Client: The target is a Xenopus beta/gamma crystallin 'Greek key' domain-containing protein.

Target sequence: MSNIIELYALPNLQGRSHSLQADSPDLSTVGFLKRAQSLRVIGDPWIIFTETKYQGDFTYYKEGTYNSIPHFANKISSVRVVPGGFFTPKITVYEHVNYEGKMVTLEKSADSLKPYQLDDMASSHKTQHGAWILYEDEYYRGKKMITVAGDHVPNYVPLGWNDKVSSVKPITDTE

Starting minibinder: VSKSNFDKDFDFKKYRLVEIEEEVDKDGKKYYFADFYPKDDGDLDDDNMENFFLNEDDFPEFLRLKQ

Here is the predicted structure of the unmutated complex.
Amino acid sequence: MSNIIELYALPNLQGRSHSLQADSPDLSTVGFLKRAQSLRVIGDPWIIFTETKYQGDFTYYKEGTYNSIPHFANKISSVRVVPGGFFTPKITVYEHVNYEGKMVTLEKSADSLKPYQLDDMASSHKTQHGAWILYEDEYYRGKKMITVAGDHVPNYVPLGWNDKVSSVKPITDTE
Amino acid sequence: VSKSNFDKDFDFKKYRLVEIEEEVDKDGKKYYFADFYPKDDGDLDDDNMENFFLNEDDFPEFLRLKQ
Repeated sequence: MSNIIELYALPNLQGRSHSLQADSPDLSTVGFLKRAQSLRVIGDPWIIFTETKYQGDFTYYKEGTYNSIPHFANKISSVRVVPGGFFTPKITVYEHVNYEGKMVTLEKSADSLKPYQLDDMASSHKTQHGAWILYEDEYYRGKKMITVAGDHVPNYVPLGWNDKVSSVKPITDTE
Repeated sequence: VSKSNFDKDFDFKKYRLVEIEEEVDKDGKKYYFADFYPKDDGDLDDDNMENFFLNEDDFPEFLRLKQ
């Protein structure tokens, strides 16, 4: 079964619509930049972002129908699917580019990478399960980056994230 | 009728209107999307776009203020 997000220009799944089955870093390519006011999710959950390239504010929508999208109406600019949903989160963070050097595999929040001797040293990661927020500062503060299951990020340098990750937490479905 | 998100204090002098698009709901009510980019944004950076959603009751005032 495909994972689908259906975006609708008006509330209550009305007006023009566009369906996506894969990530979109820029909804302008399908004429839906900052358009959606309602949406439907089929299959695995999706993370939506207020800026292109998976930047800005974000939230997630699990399978269901959303006749309104409070705080995100007319703001959605990029979207990502979370293959497998939020269960059994797992991420491996590496000291060096290309998955080399010291590493830690995490299945729950880490408010600091210092215990693993990786604070401000991380240069690559692999996301095995779930969706994770990587933070620049300890205790889930500062700039954030979202990563989802299947991501292999071999080099933080061109992303501007080299040696910056200090804490990480999984996105958990609390409802 | 869905509520417009129009900001009547918007600085129309700094922005260029690029597109107005009409949508219609199942009851035949009309709504409009208006997209603005900064006048000095030659690359049309999508993260700098400002857009307004307007119901048909608010659209005439928007057109007046845009002048």

Consultant: Every structure and every effect on binding discussed here is computed, not measured.

Client: Does a binder with leucine in place of Asp35 and arginine in place of Met49 retain less affinity than the starting design?

Consultant: Yes, it is predicted to retain far less. Originally, Asp35 forms a salt bridge with target Arg35, and Met49 rests against target Leu33 and Lys34. The variant has no reliable binding arrangement. Losing the bridge or bringing positive charge near target Lys34 could hurt, but the effects cannot be separated. The starting design remains the incumbent.

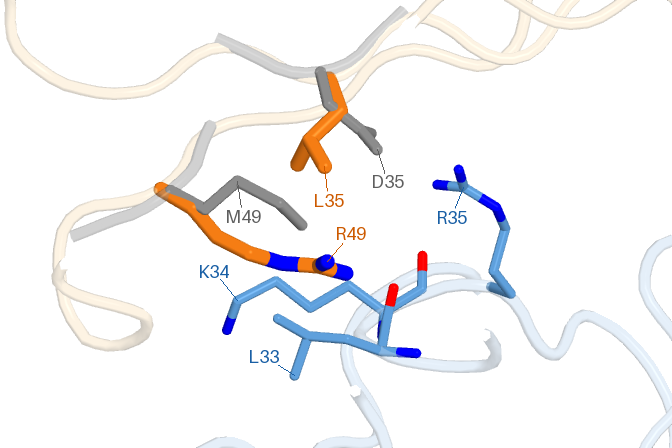
Arginine in place of Met49 and leucine in place of Asp35, overlaid on the earlier pose, with old side chains gray, new ones orange and target Leu33, Lys34 and Arg35 blue. The close-ups each come from a single predicted structure, whose polar contacts are dashed; the description keeps to bonds found in a majority of the models.

Client: What verdict would you give leucine in place of Ser2 with asparagine in place of Asp47?

Consultant: Favourable; predicted binding goes up, and both replacements carry forward. Leu2 touches target Pro11, as serine does. Asn47 keeps aspartate's hydrogen bonds to target Thr52, backbone included, without holding a negative charge beside target Glu51. Relieving that repulsion plausibly helps, though leucine may contribute.

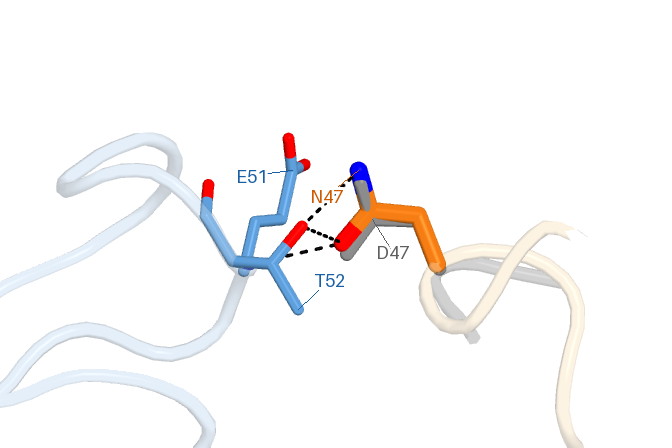
Asparagine in place of Asp47, with target Glu51 and Thr52.

Client: Is glycine in place of Asn47 tolerated without loss of affinity?

Consultant: No, modelled affinity is lost. Lacking a side chain, glycine only grazes target Thr52, giving up the hydrogen bonds there and the packing against target Glu51. Avoiding charge repulsion is apparently not enough, and Asn47 stays.

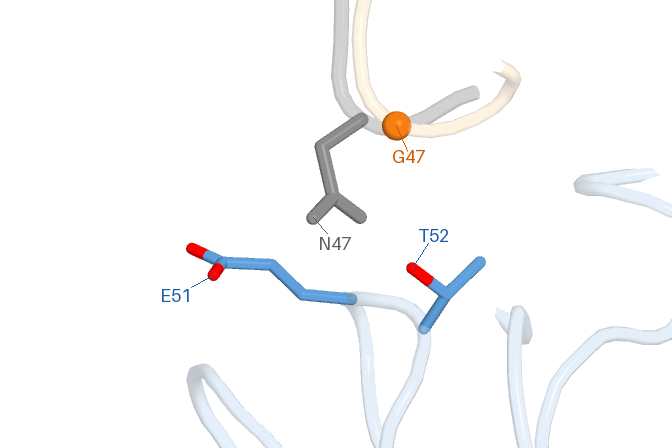
Glycine in place of Asn47, with target Glu51 and Thr52.

Client: Would a variant with valine in place of Tyr37 bind better or worse than the incumbent?

Consultant: Worse, by prediction, so tyrosine stays. Tyr37, on the binder's second strand, merely brushes target Leu33, and valine makes no consistent contact. However, binder Met49 loses its packing against target Lys34, and binder Asn51 loses its hydrogen bond to that residue's backbone. The larger ring may help position these residues.

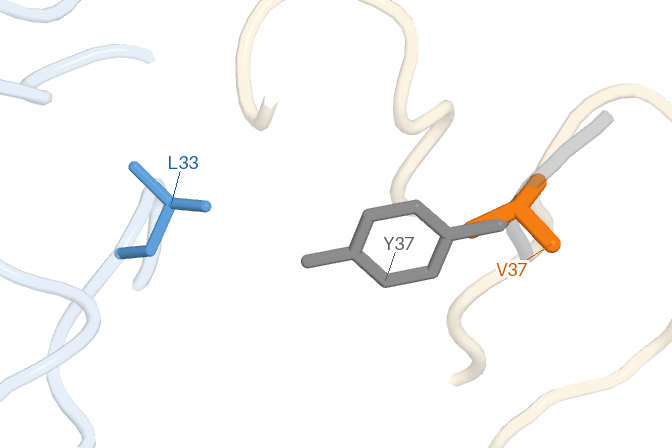
Valine in place of Tyr37, with target Leu33.

Client: Hypothetically, would tryptophan in place of Asp46 plus valine in place of Phe53 make binding worse or better?

Consultant: Far worse in the prediction, and neither is kept. In the incumbent, loop residue Asp46 touches target Asp26 and Leu33 and hydrogen-bonds to target Ser28, while Phe53, on the third strand, lies against target Leu10. The variant cannot be placed with confidence. Tryptophan may be too bulky, or valine too short, but neither is isolated here.

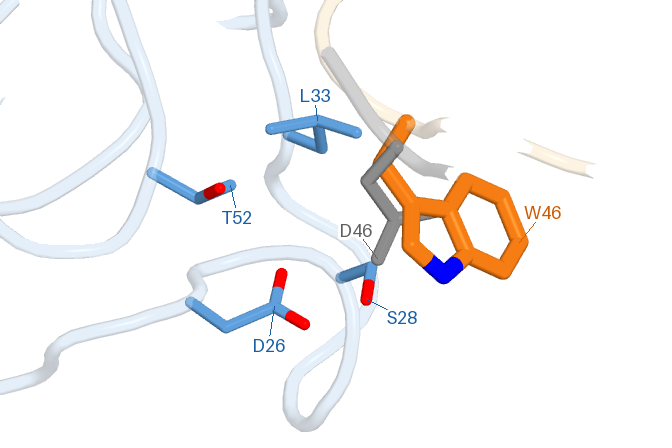
Tryptophan in place of Asp46, with target Asp26, Ser28, Leu33 and Thr52.

Client: In your view, is tryptophan in place of Glu23 a gain or a loss?

Consultant: Seemingly a large loss in predicted binding. Glu23, on the binder's first strand, fits against target Ala9, Leu10 and Arg16 and hydrogen-bonds to that arginine's backbone. Tryptophan yields no dependable complex. A bulky, neutral ring probably cannot stand in for a carboxylate beside arginine, and the incumbent keeps Glu23.

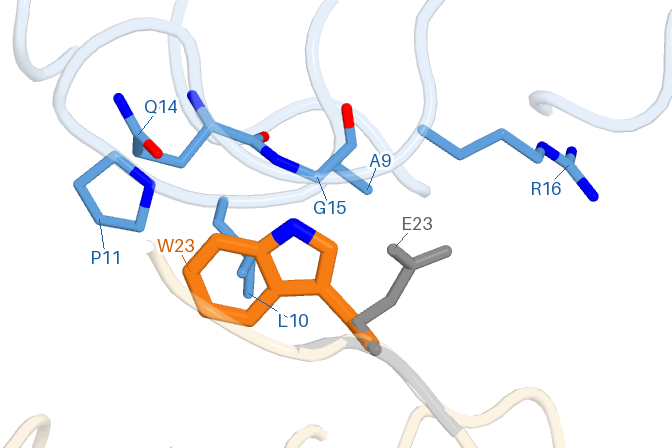
Tryptophan in place of Glu23, overlaid on the earlier pose, with target residues including Ala9, Leu10 and Arg16.

Client: Does the variant with aspartate in place of Asn47 and phenylalanine in place of Met49 retain less affinity?

Consultant: Yes, its computed affinity is much lower, so the incumbent stands. Asp47 returns negative charge near target Glu51, and the hydrogen bonds to target Thr52 disappear. Phe49 still meets target Leu33 and Lys34 but lacks methionine's backbone hydrogen bond to the latter. Since aspartate does bond to target Thr52 in the starting design, phenylalanine may also be disturbing the loop.

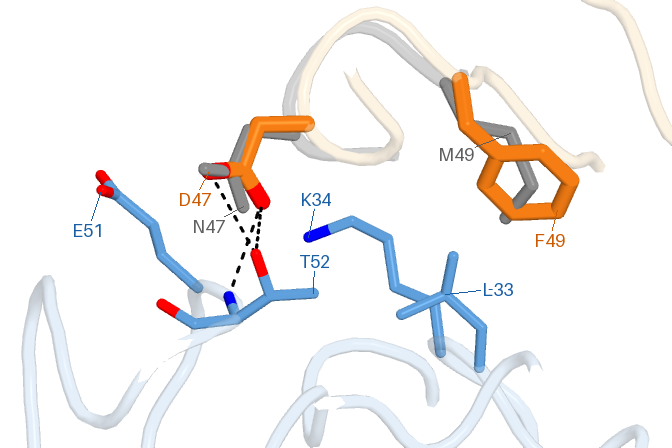
Aspartate in place of Asn47 and phenylalanine in place of Met49, with target Leu33, Lys34, Glu51 and Thr52.

Client: What is your verdict on proline in place of Asn51?

Consultant: Favourable; modelled binding rises, making this the incumbent. On the third strand, proline keeps asparagine's contact with target Lys34 but cannot donate its hydrogen bond. Elsewhere, binder Tyr31 gains a hydrogen bond to target Arg16's backbone, and the backbone of binder Asp46 gains one to target Lys34. Binder Leu2 shifts from target Pro11 to Leu10, while binder Glu23 leaves target Ala9 and Leu10. Proline's rigidity may seat the whole binder differently.

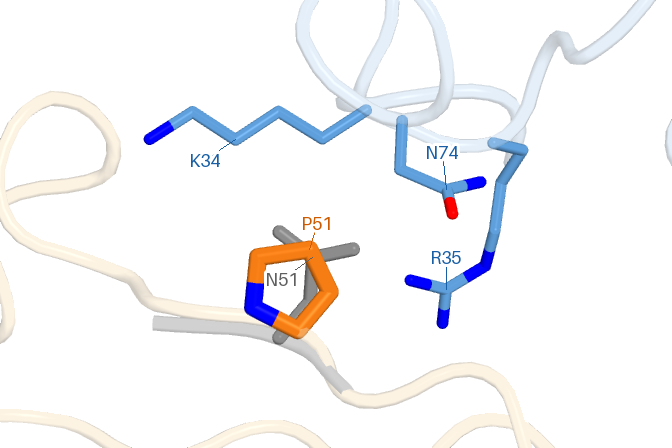
Proline in place of Asn51, with target Lys34, Arg35 and Asn74.

Client: Is lysine in place of Asn47 tolerated without loss of affinity?

Consultant: No, predicted affinity falls sharply, and asparagine remains. Lysine could in principle pair with target Glu51, yet it hardly reaches that residue or target Lys34. Asparagine's hydrogen bonds to target Thr52 and Lys34 vanish, as does binder Tyr31's bond to target Arg16. Compact hydrogen-bonding geometry seems to matter more here than opposite charge.

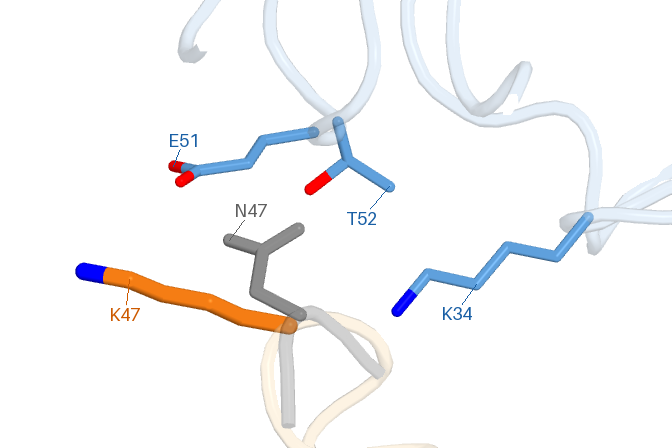
Lysine in place of Asn47, with target Lys34, Glu51 and Thr52.

Client: Would the variant with lysine in place of Glu23 bind better or worse than the incumbent?

Consultant: It is expected to bind far worse. The incumbent's Glu23 forms a salt bridge with target Arg16, whereas lysine gives no trustworthy arrangement. Reversing the charge presumably turns attraction into repulsion. Glutamate is retained.

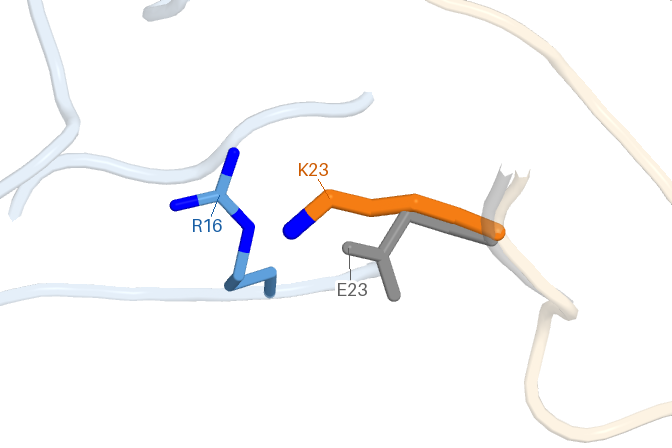
Lysine in place of Glu23, overlaid on the earlier pose, with target Arg16.

Client: With Pro51 now in the binder, would aspartate in place of Asn47 and phenylalanine in place of Met49 make binding worse or better?

Consultant: Again far worse, as modelled, and both are discarded. The incumbent's loop hydrogen-bonds to target Thr52 and Lys34 and nestles against target Leu33 and Glu51. This variant has no convincing placement, so its contacts cannot be read. Repulsion from target Glu51 and a less adaptable side chain at binder position 49 are both possible causes.

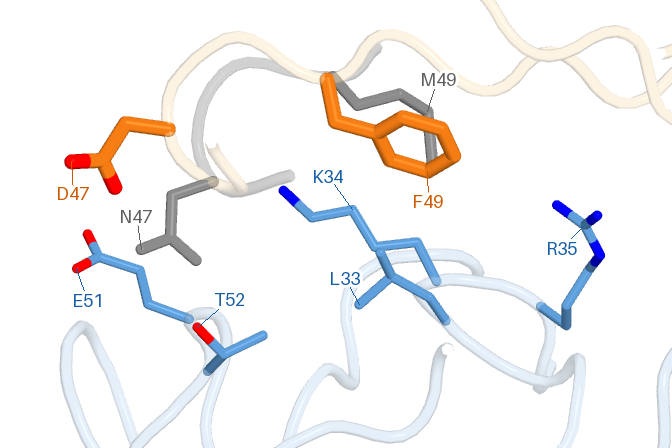
Aspartate in place of Asn47 and phenylalanine in place of Met49, with target Leu33, Lys34, Arg35, Glu51 and Thr52.

Client: Do you see proline in place of Asp46 as a gain or a loss?

Consultant: Seemingly a gain in computed binding, and it joins the incumbent. Proline gives up the hydrogen bond to target Ser28 but removes a negative charge near target Asp26. It keeps the contact with target Leu33 and the backbone hydrogen bond to target Lys34, and adds packing against target Thr52. Less repulsion, extra packing and a stiffer loop could each help.

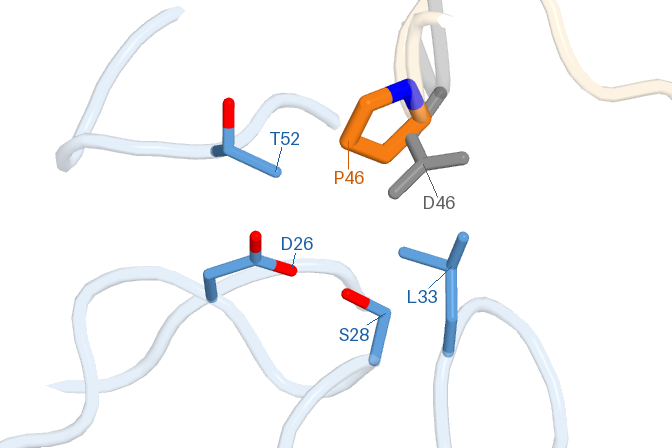
Proline in place of Asp46, with target Asp26, Ser28, Leu33 and Thr52.

Client: Does the variant with glutamine in place of Lys29 and lysine in place of Glu61 retain less affinity?

Consultant: No, it is predicted to retain about the same. These positions, on the binder's second strand and its helix, make no lasting target contact before or after, which probably explains the indifference. Neither replacement is adopted.

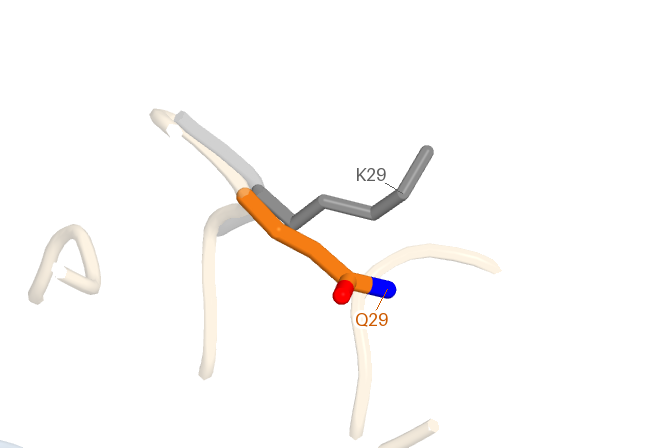
Glutamine in place of Lys29, with no target residue near enough to draw.

Client: What verdict would you give tyrosine in place of Phe53?

Consultant: Strongly unfavourable; predicted binding drops steeply. The ring leaves target Leu10 for target Gln37 and Asn74, hydrogen-bonding to the glutamine, while binder Leu2 regains contact with target Pro11. The new polar interaction apparently cannot repay the lost hydrophobic packing, so Phe53 stays.

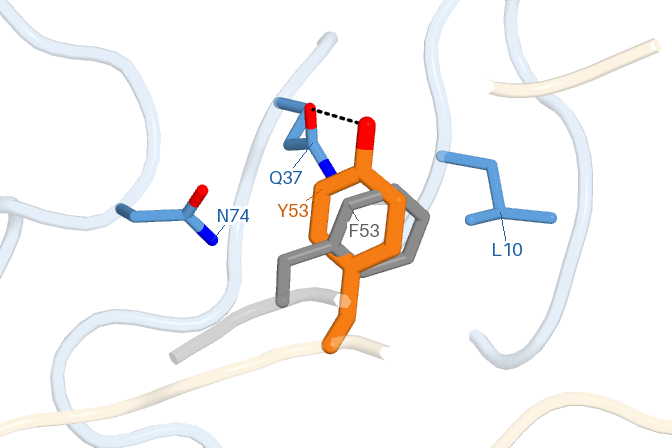
Tyrosine in place of Phe53, with target Leu10, Gln37 and Asn74.

Client: Are aspartate in place of Lys13 and aspartate in place of Gly42 tolerated together?

Consultant: Yes, with modelled affinity essentially unchanged. Both positions lie in binder loops, and neither the old nor the new residues engage the target consistently. The incumbent stays as it is.

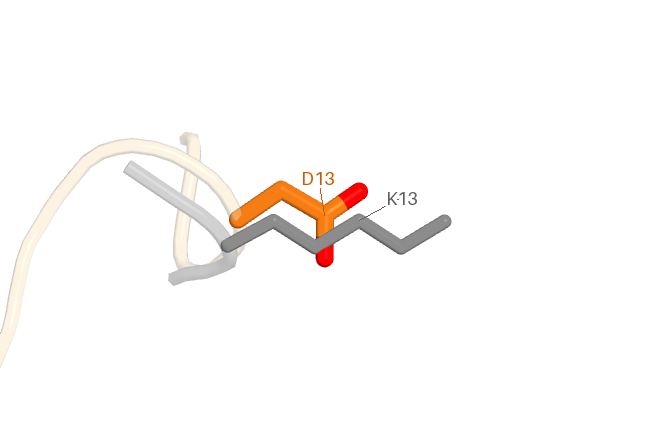
Aspartate in place of Lys13, with no target residue near enough to draw.

Client: Which design comes out best overall?

Consultant: The one with leucine in place of Ser2, proline in place of Asp46, asparagine in place of Asp47 and proline in place of Asn51. It is predicted to bind far better than the start, with a confidently modelled interface.

Final sequence: VLKSNFDKDFDFKKYRLVEIEEEVDKDGKKYYFADFYPKDDGDLDPNNMEPFFLNEDDFPEFLRLKQ

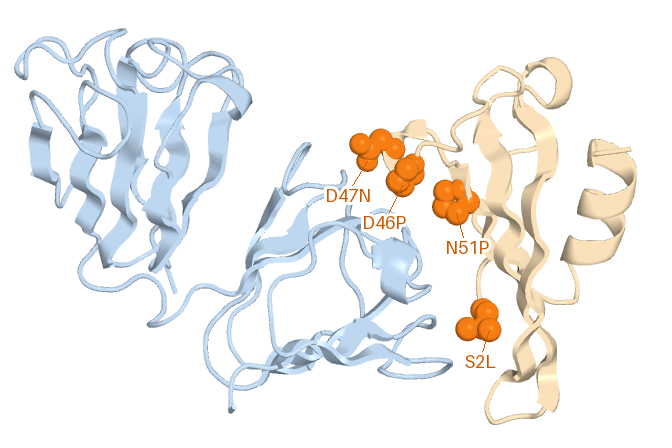
The final complex, with the target pale blue, the binder pale orange and side chains that differ from the start as orange spheres.

Client: What does this target want from a binder?

Consultant: The predictions favour acidic side chains facing its arginines: binder Glu21 and Glu23 at target Arg16, and binder Glu21 and Asp35 at target Arg35. They also favour hydrophobic cover, with binder Leu2, Tyr31 and Phe53 around target Leu10, and binder Phe33 against target Ala9 and Arg35.

Along target Leu33, Lys34, Glu51 and Thr52, the preference is for neutral binder residues: rigid prolines at 46 and 51, a compact hydrogen-bonding amide at 47 and flexible methionine at 49. Binder Tyr37 seems to lend indirect support.

On the binder, the predictions argue against tryptophan or lysine at 23, glycine or lysine at 47, valine at 37 and tyrosine at 53. Negative charge beside target Asp26 or Glu51 also looks best avoided, though the evidence for the latter comes only from paired replacements.